# A helical minibinder against an archaeal DUF4430 protein

The starting design is a 63-residue minibinder whose two helices lie against a DUF4430 domain-containing protein from Archaea.

Target sequence: MSERNSIWMWASAALLCTTILAGYMALNSQSKLVGLQADYDALMESVESMQGSLEDLTILIDMRVDYGEGNIVWYNSTRVPLNAKLLEATELIASVDFTLSDYGAIVNEIGEVGGDEGFFWLWYTYEEDGWQLGMAGADTWSLKEGDIVAWEYTNVFPF

Starting design: QSRRERLSERAGIILRLMARIKRLLEKLADSNDEETERELERLMRELRREMREFEEAMRESED

The two are predicted to dock like this:
Amino acid sequence: MSERNSIWMWASAALLCTTILAGYMALNSQSKLVGLQADYDALMESVESMQGSLEDLTILIDMRVDYGEGNIVWYNSTRVPLNAKLLEATELIASVDFTLSDYGAIVNEIGEVGGDEGFFWLWYTYEEDGWQLGMAGADTWSLKEGDIVAWEYTNVFPF
Amino acid sequence: QSRRERLSERAGIILRLMARIKRLLEKLADSNDEETERELERLMRELRREMREFEEAMRESED
């Protein structure tokens, strides 16, 4: 009887302490998030002060990403460093998961789209003769000012 | 590798850090995640360091 009452009171105290701790941790997470946002804003202001220098050291490209099923997004006027590789440029517009191979980087996912059976990512450059299929890893293709490039998530082989 | 190409490489590192930080911030705004907060802090420290080095490299090109 008294042992059972002691267990109940002890369990209630532990639950109360756990609840207070959880509330404290949640409040600390909120304060940290506000602090992180403020630090980000300050950093972006500093980057803005460098804008002229960054623009002189970069080029602009246009990138189309076809996520499949008619979901096509254009990322126009994407700023990338001089001689940037296509893979680097793609990482600026979306998250990219890739596997390194002897033939270069094989892209598995762009923007968390990928991994479906029978589907794969292809890339293209827009040239005088129209769209040209990329034949090597996207980490091997150097971009130039005004380049237009594309990614396509598809289950249709292009050859 | 020319001086302009080296500075452009540094600019590229800064641009990439900014893009990753922005995506992590958007993810964090949708759901609190301690792993995401730690990675965000790490990337912001790295960005701050890279910005200082870029500014220093720019000043050296003036000398």

The binder's second helix follows a helical stretch of the target from K32 to L57. Its first helix meets the same stretch and also reaches target L82 and E91 to A94. All structures and outcomes here are computed from a structural model, so they are plausible but untested. Target residues are always marked as such, and all others belong to the binder.

## 1. L15->D/R16->N

L15 lightly touches target T58, R79, V80, P81 and L92, while R16 rests on target L92. The candidate is a far poorer predicted binder. The pose shifts, with D15 meeting target W10 and R79, and N16 hydrogen-bonding to the target L92 backbone. R4 and A19 lose their contacts. A carboxylate probably suits the largely nonpolar surroundings of position 15 badly, though either mutation could contribute.

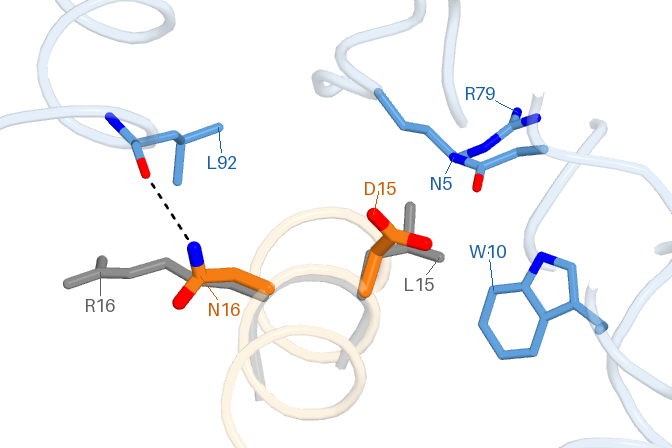
L15->D/R16->N near target W10, R79 and L92, with the old binder overlaid on the new pose, old side chains gray, new ones orange and target residues blue. In every panel, a dashed line is a polar contact in that particular model; the text follows the consensus of the predictions, so the two can differ.

## 2. S8->N/L47->M

S8 sits against target L57 and L82, hydrogen-bonding to both backbones, and L47 contacts target L43. The predicted effect is strongly negative. M47 still reaches target L43, but N8 retains only the bond to target L57. A larger polar group may fit poorly between these leucines.

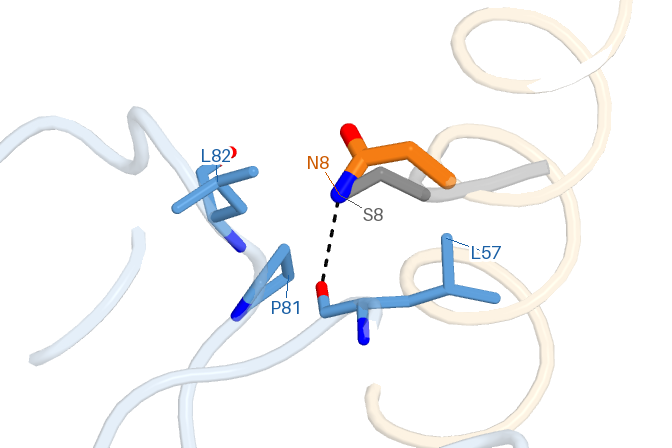
S8->N beside target L57, P81 and L82.

## 3. A11->S/G12->S

A11 grazes target L54 and L57, and G12 grazes target P81. The pair is predicted to destabilize the complex severely. S11 now presses on target L57 and S12 on target P81, while S8 loses its hold on target L57. The added hydroxyls may crowd a close, nonpolar approach.

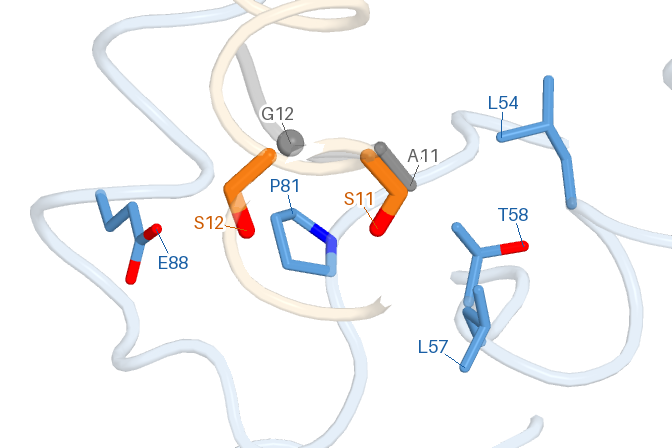
A11->S/G12->S among target L54, L57, T58 and P81.

## 4. E5->Y/F54->M

E5 only brushes target N83, whereas F54 covers target M50, S53, L54 and L57. The change is predicted to be neutral. Y5 settles against target N83, and M54 keeps only target M50. Nearby M58 picks up target S53, perhaps offsetting the loss of the ring.

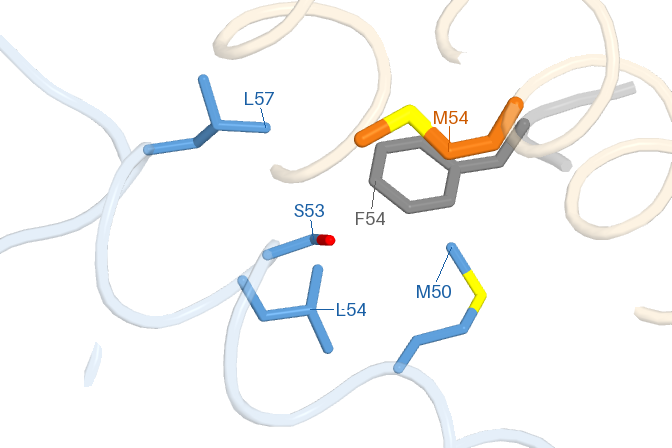
F54->M facing target M50, S53, L54 and L57.

## 5. S8->K/L25->G

S8 bonds to the backbones of target L57 and L82, and L25 lies on target Q37 and Y40. This candidate is a poorer predicted binder. K8 touches both leucines without the hydrogen bonds, and G25 merely skims target I20. Placing a charge between leucines could be costly, as could removing a hydrophobic side chain from a helix.

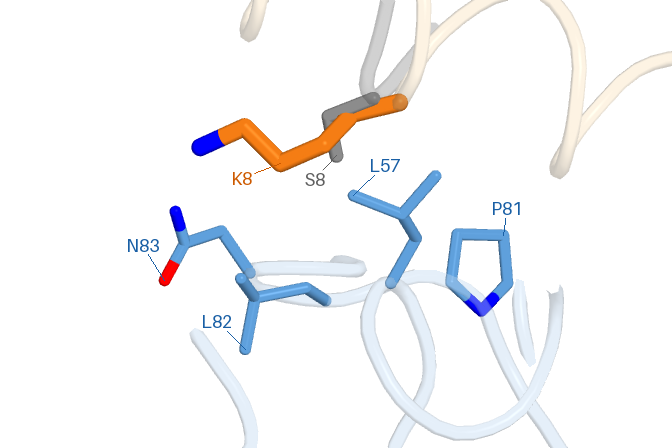
S8->K near target L57, P81, L82 and N83.

## 6. K22->L/E37->D

K22 has slight contact with target Y40, as E37 does with target K32 and L36. The predicted effect is negative. L22 remains marginal, and D37 forms a salt bridge with target K32, so the contacts do not explain the decline.

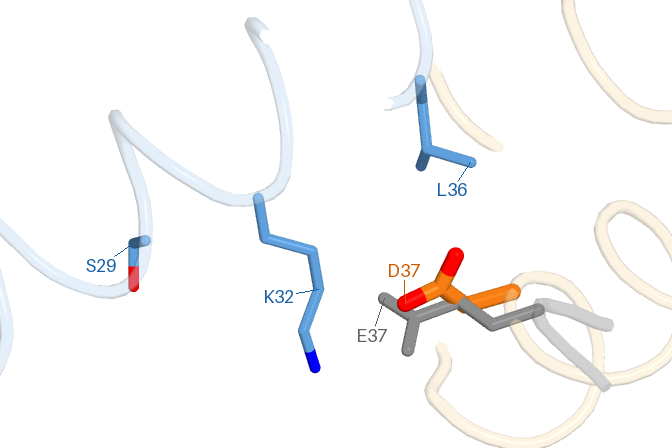
E37->D beside target S29, K32 and L36.

## 7. R4->V/R23->V

R4 hydrogen-bonds to the target D56 backbone and leans on target L82. R23 bonds to the target E91 backbone and leans on target A94. The mutations are predicted to be deleterious. V4 hardly reaches the target, and V23 has no stable contact. Valine is probably too short for these sites, and it is also a weak helix former.

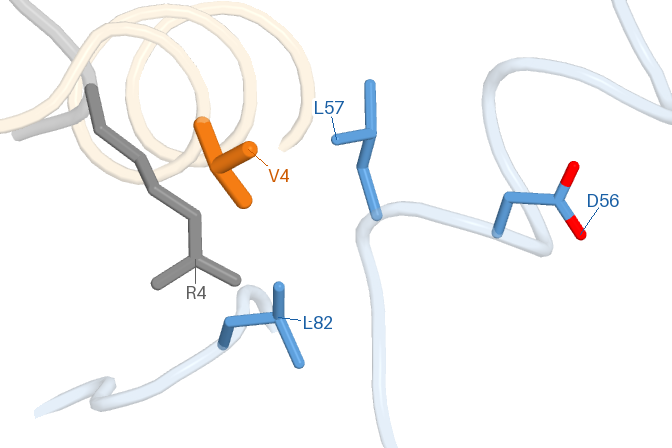
R4->V near target D56, L57 and L82.

## 8. E5->I/L40->F

E5 is at the fringe by target N83, and L40 rests on target L36. Predicted binding is essentially unchanged. I5 stays peripheral and F40 keeps the same partner, suggesting that position 40 has room for a larger hydrophobic group.

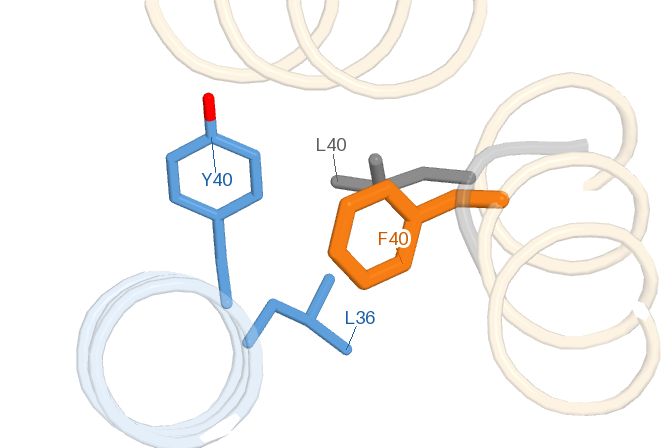
L40->F against target L36 and Y40.

## 9. R4->I/E55->D

R4 engages target D56 and L82, while E55 lies along target M50. The pair is predicted to destabilize the complex. I4 loses the hydrogen bond, and both new side chains only graze the target. Shorter reach is a plausible cause at either site.

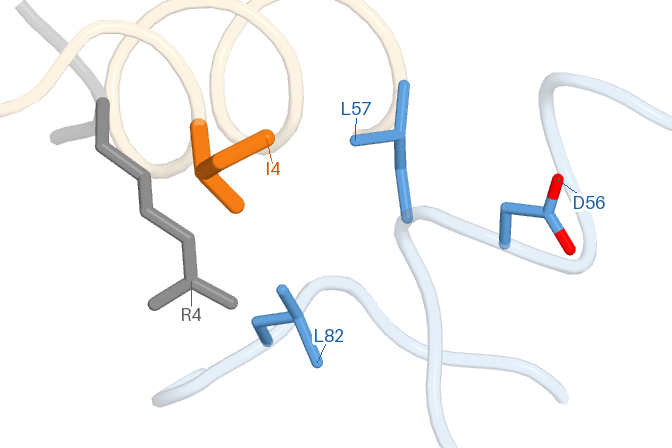
R4->I beside target D56, L57 and L82.

## 10. K22->R/F54->M

K22 brushes target Y40, and F54 spans the target patch from M50 to L57. The predicted effect is negligible. R22 reaches target C17 and bonds to the target L92 backbone. M54 again keeps target M50 while M58 takes up target S53, so methionine appears tolerable with either partner mutation. The starting sequence remains the working design.

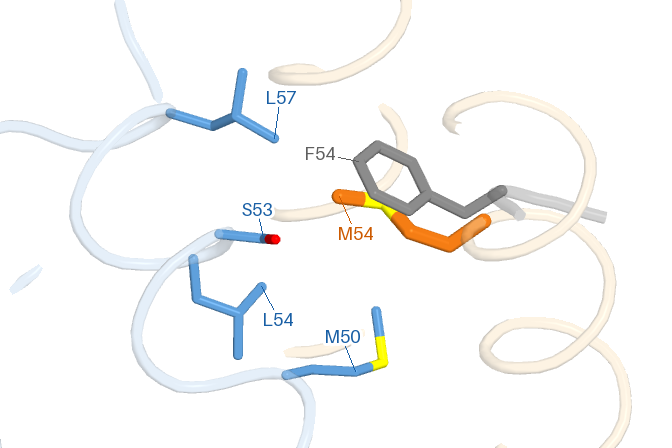
F54->M alongside target M50, S53, L54 and L57.

## 11. S8->I/L25->I

S8 makes its backbone bonds at target L57 and L82, and L25 contacts target Q37 and Y40. The candidate is a better predicted binder and becomes the working design.

I8 gives up the hydrogen bonds but sits against both leucines. I25 keeps target Y40 and adds target C17, I20 and L21, while L15 and M18 gain target W10. The first helix thus engages the target's N-terminal helical region. Better hydrophobic burial probably explains the gain, though neither isoleucine is tested alone.

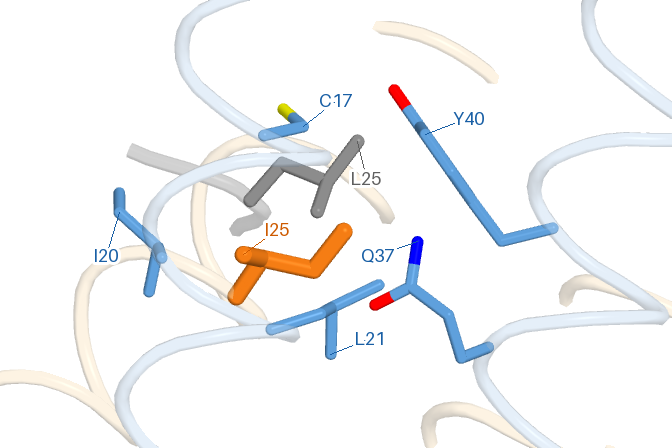
L25->I among target C17, I20, L21, Q37 and Y40.

## 12. G12->A/F54->N

G12 lies just within reach of target P81, and F54 covers target M50, S53, L54 and L57. Against the new working design, the predicted effect is negative. A12 presses on target P81, and N54 retains only target M50. Methionine narrows the contacts similarly without a penalty, so the likelier causes are asparagine's polarity or crowding at position 12.

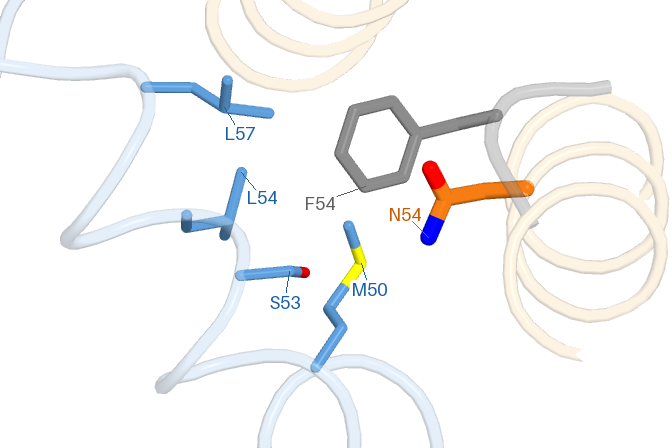
F54->N facing target M50, S53, L54 and L57.

## 13. R4->Q/E55->Q

In the working design, R4 rests on target L57 without its earlier hydrogen bond, and E55 scarcely meets target M50. The pair is predicted to be beneficial and is carried forward with both isoleucines.

Q55 lies on target M50 and hydrogen-bonds to target S46, and M58 also gains target M50. A neutral amide may suit this partly nonpolar surface better than a carboxylate. Q4 only skims target L57, which hints that position 55 matters more, but the effects are not separated.

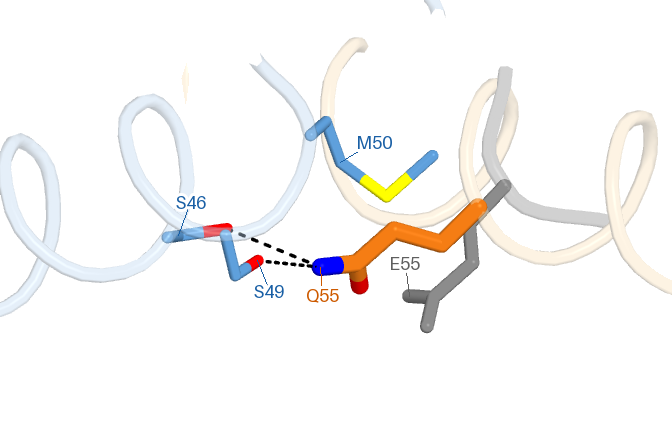
E55->Q near target S46, S49 and M50.

## 14. R3->L/M51->L

R3 has no lasting target contact, and M51 sits on target V47 and M50. The mutations are predicted to be neutral and are not kept. L3 stays off the target, and L51 preserves both partners, although Q55 and M58 slip off target M50. Leucine seems an adequate hydrophobic substitute here.

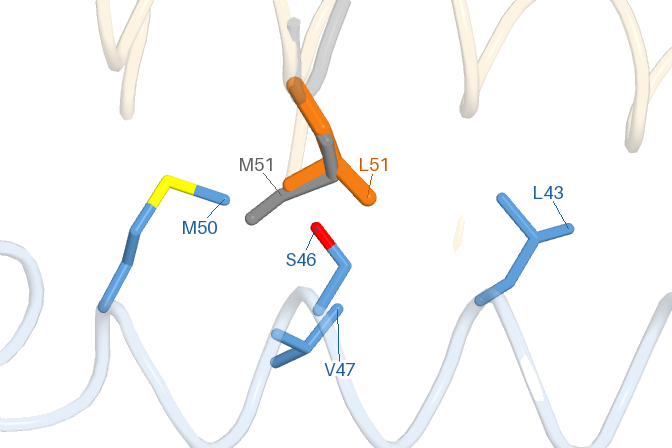
M51->L against target L43, S46, V47 and M50.

## 15. A11->K/E26->Q

A11 now fits against target L57, while E26 grazes target I20. The predicted effect is strongly negative. The model cannot place the binder reliably, so no new contacts can be read. Lysine may be too large and charged for position 11, consistent with the earlier serine result, but Q26 cannot be ruled out.

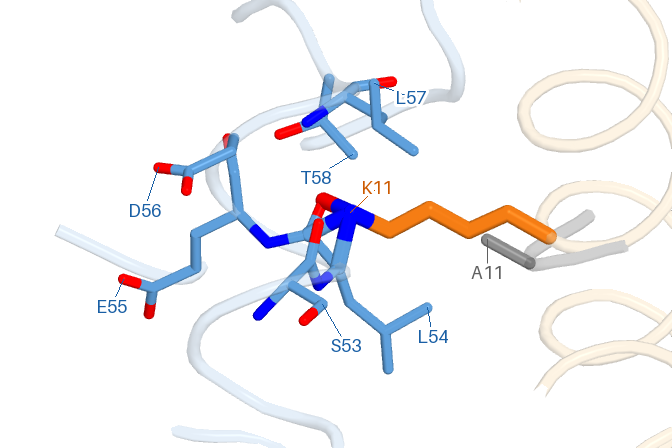
A11->K near target S53 through T58.

## 16. I25->G/N32->G

I25 nestles among target C17, I20, L21 and Y40. N32, in the binder's loop, lies on target Y24 and hydrogen-bonds to target N28. This candidate is a poorer predicted binder. The glycines keep only faint contact with target I20 and Y24. Lost packing, the missing bond and added backbone flexibility could all contribute.

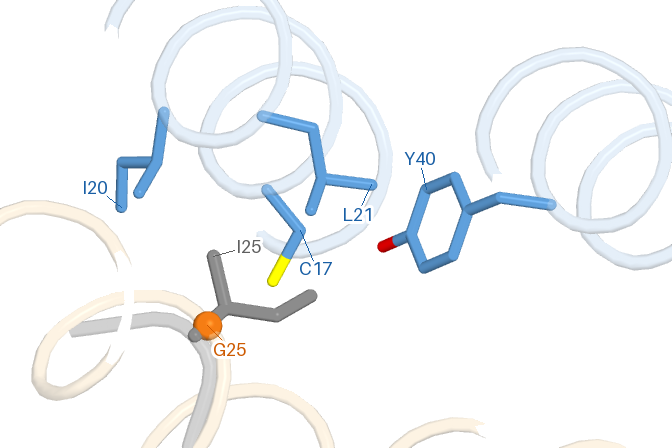
I25->G amid target C17, I20, L21 and Y40.

## 17. A29->V/Q55->M

A29 lightly touches target I20, and Q55 engages target S46 and M50. The pair is predicted to destabilize the complex. M55 keeps target M50 but loses the hydrogen bond. V29 makes no stable contact, N32 releases target Y24 and N28, and K22 leaves target A13. The cost may lie in the lost bond at position 55, a disturbance near the loop, or both.

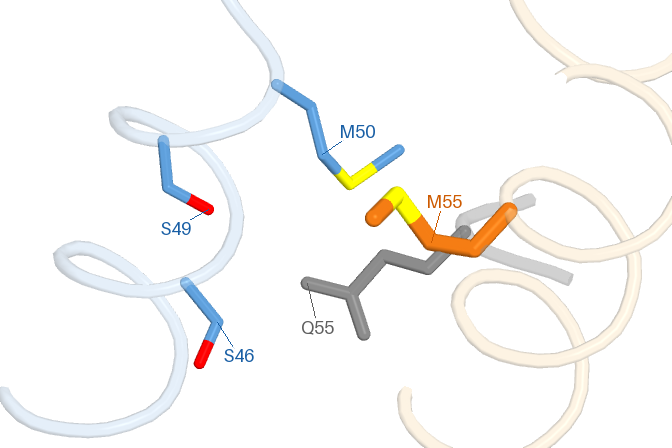
Q55->M beside target S46, S49 and M50.

## The resulting design

The best design is candidate 13, which carries R4->Q/S8->I/L25->I/E55->Q. It is a better predicted binder than the start, and its interface is modelled with confidence.

Final sequence: QSRQERLIERAGIILRLMARIKRLIEKLADSNDEETERELERLMRELRREMREFQEAMRESED

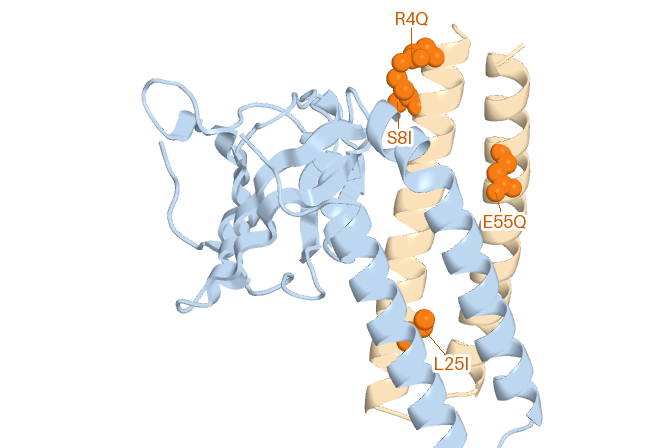
The whole final complex, with the target pale blue, the binder pale orange and side chains that differ from the start as orange spheres.

## What this target wants

The predictions favor a long hydrophobic interface, though paired mutations make each single-site preference an inference. On the first helix, they favor isoleucine at position 8 against target L57 and L82, and at 25 among target C17, I20, L21 and Y40. L15 lies between these sites, against target W10, R79 to P81 and L92. Positions 11 and 12 appear to need small residues, with alanine and glycine faring best.

On the second helix, L40, M44, L47, M51 and F54 follow the target from L36 to L57. Conservative hydrophobic swaps appear tolerated at 40, 51 and 54. Polar side chains are favored where they reach a partner: R23 to the target E91 backbone, N32 to target N28, and Q55 to target S46. The new salt bridge to target K32, however, comes with no predicted gain.

The predictions argue against charged or larger polar residues at 8, 11 and 15, glycine at 25, and asparagine at 54. They also disfavor valine or isoleucine at 4, and aspartate or methionine at 55.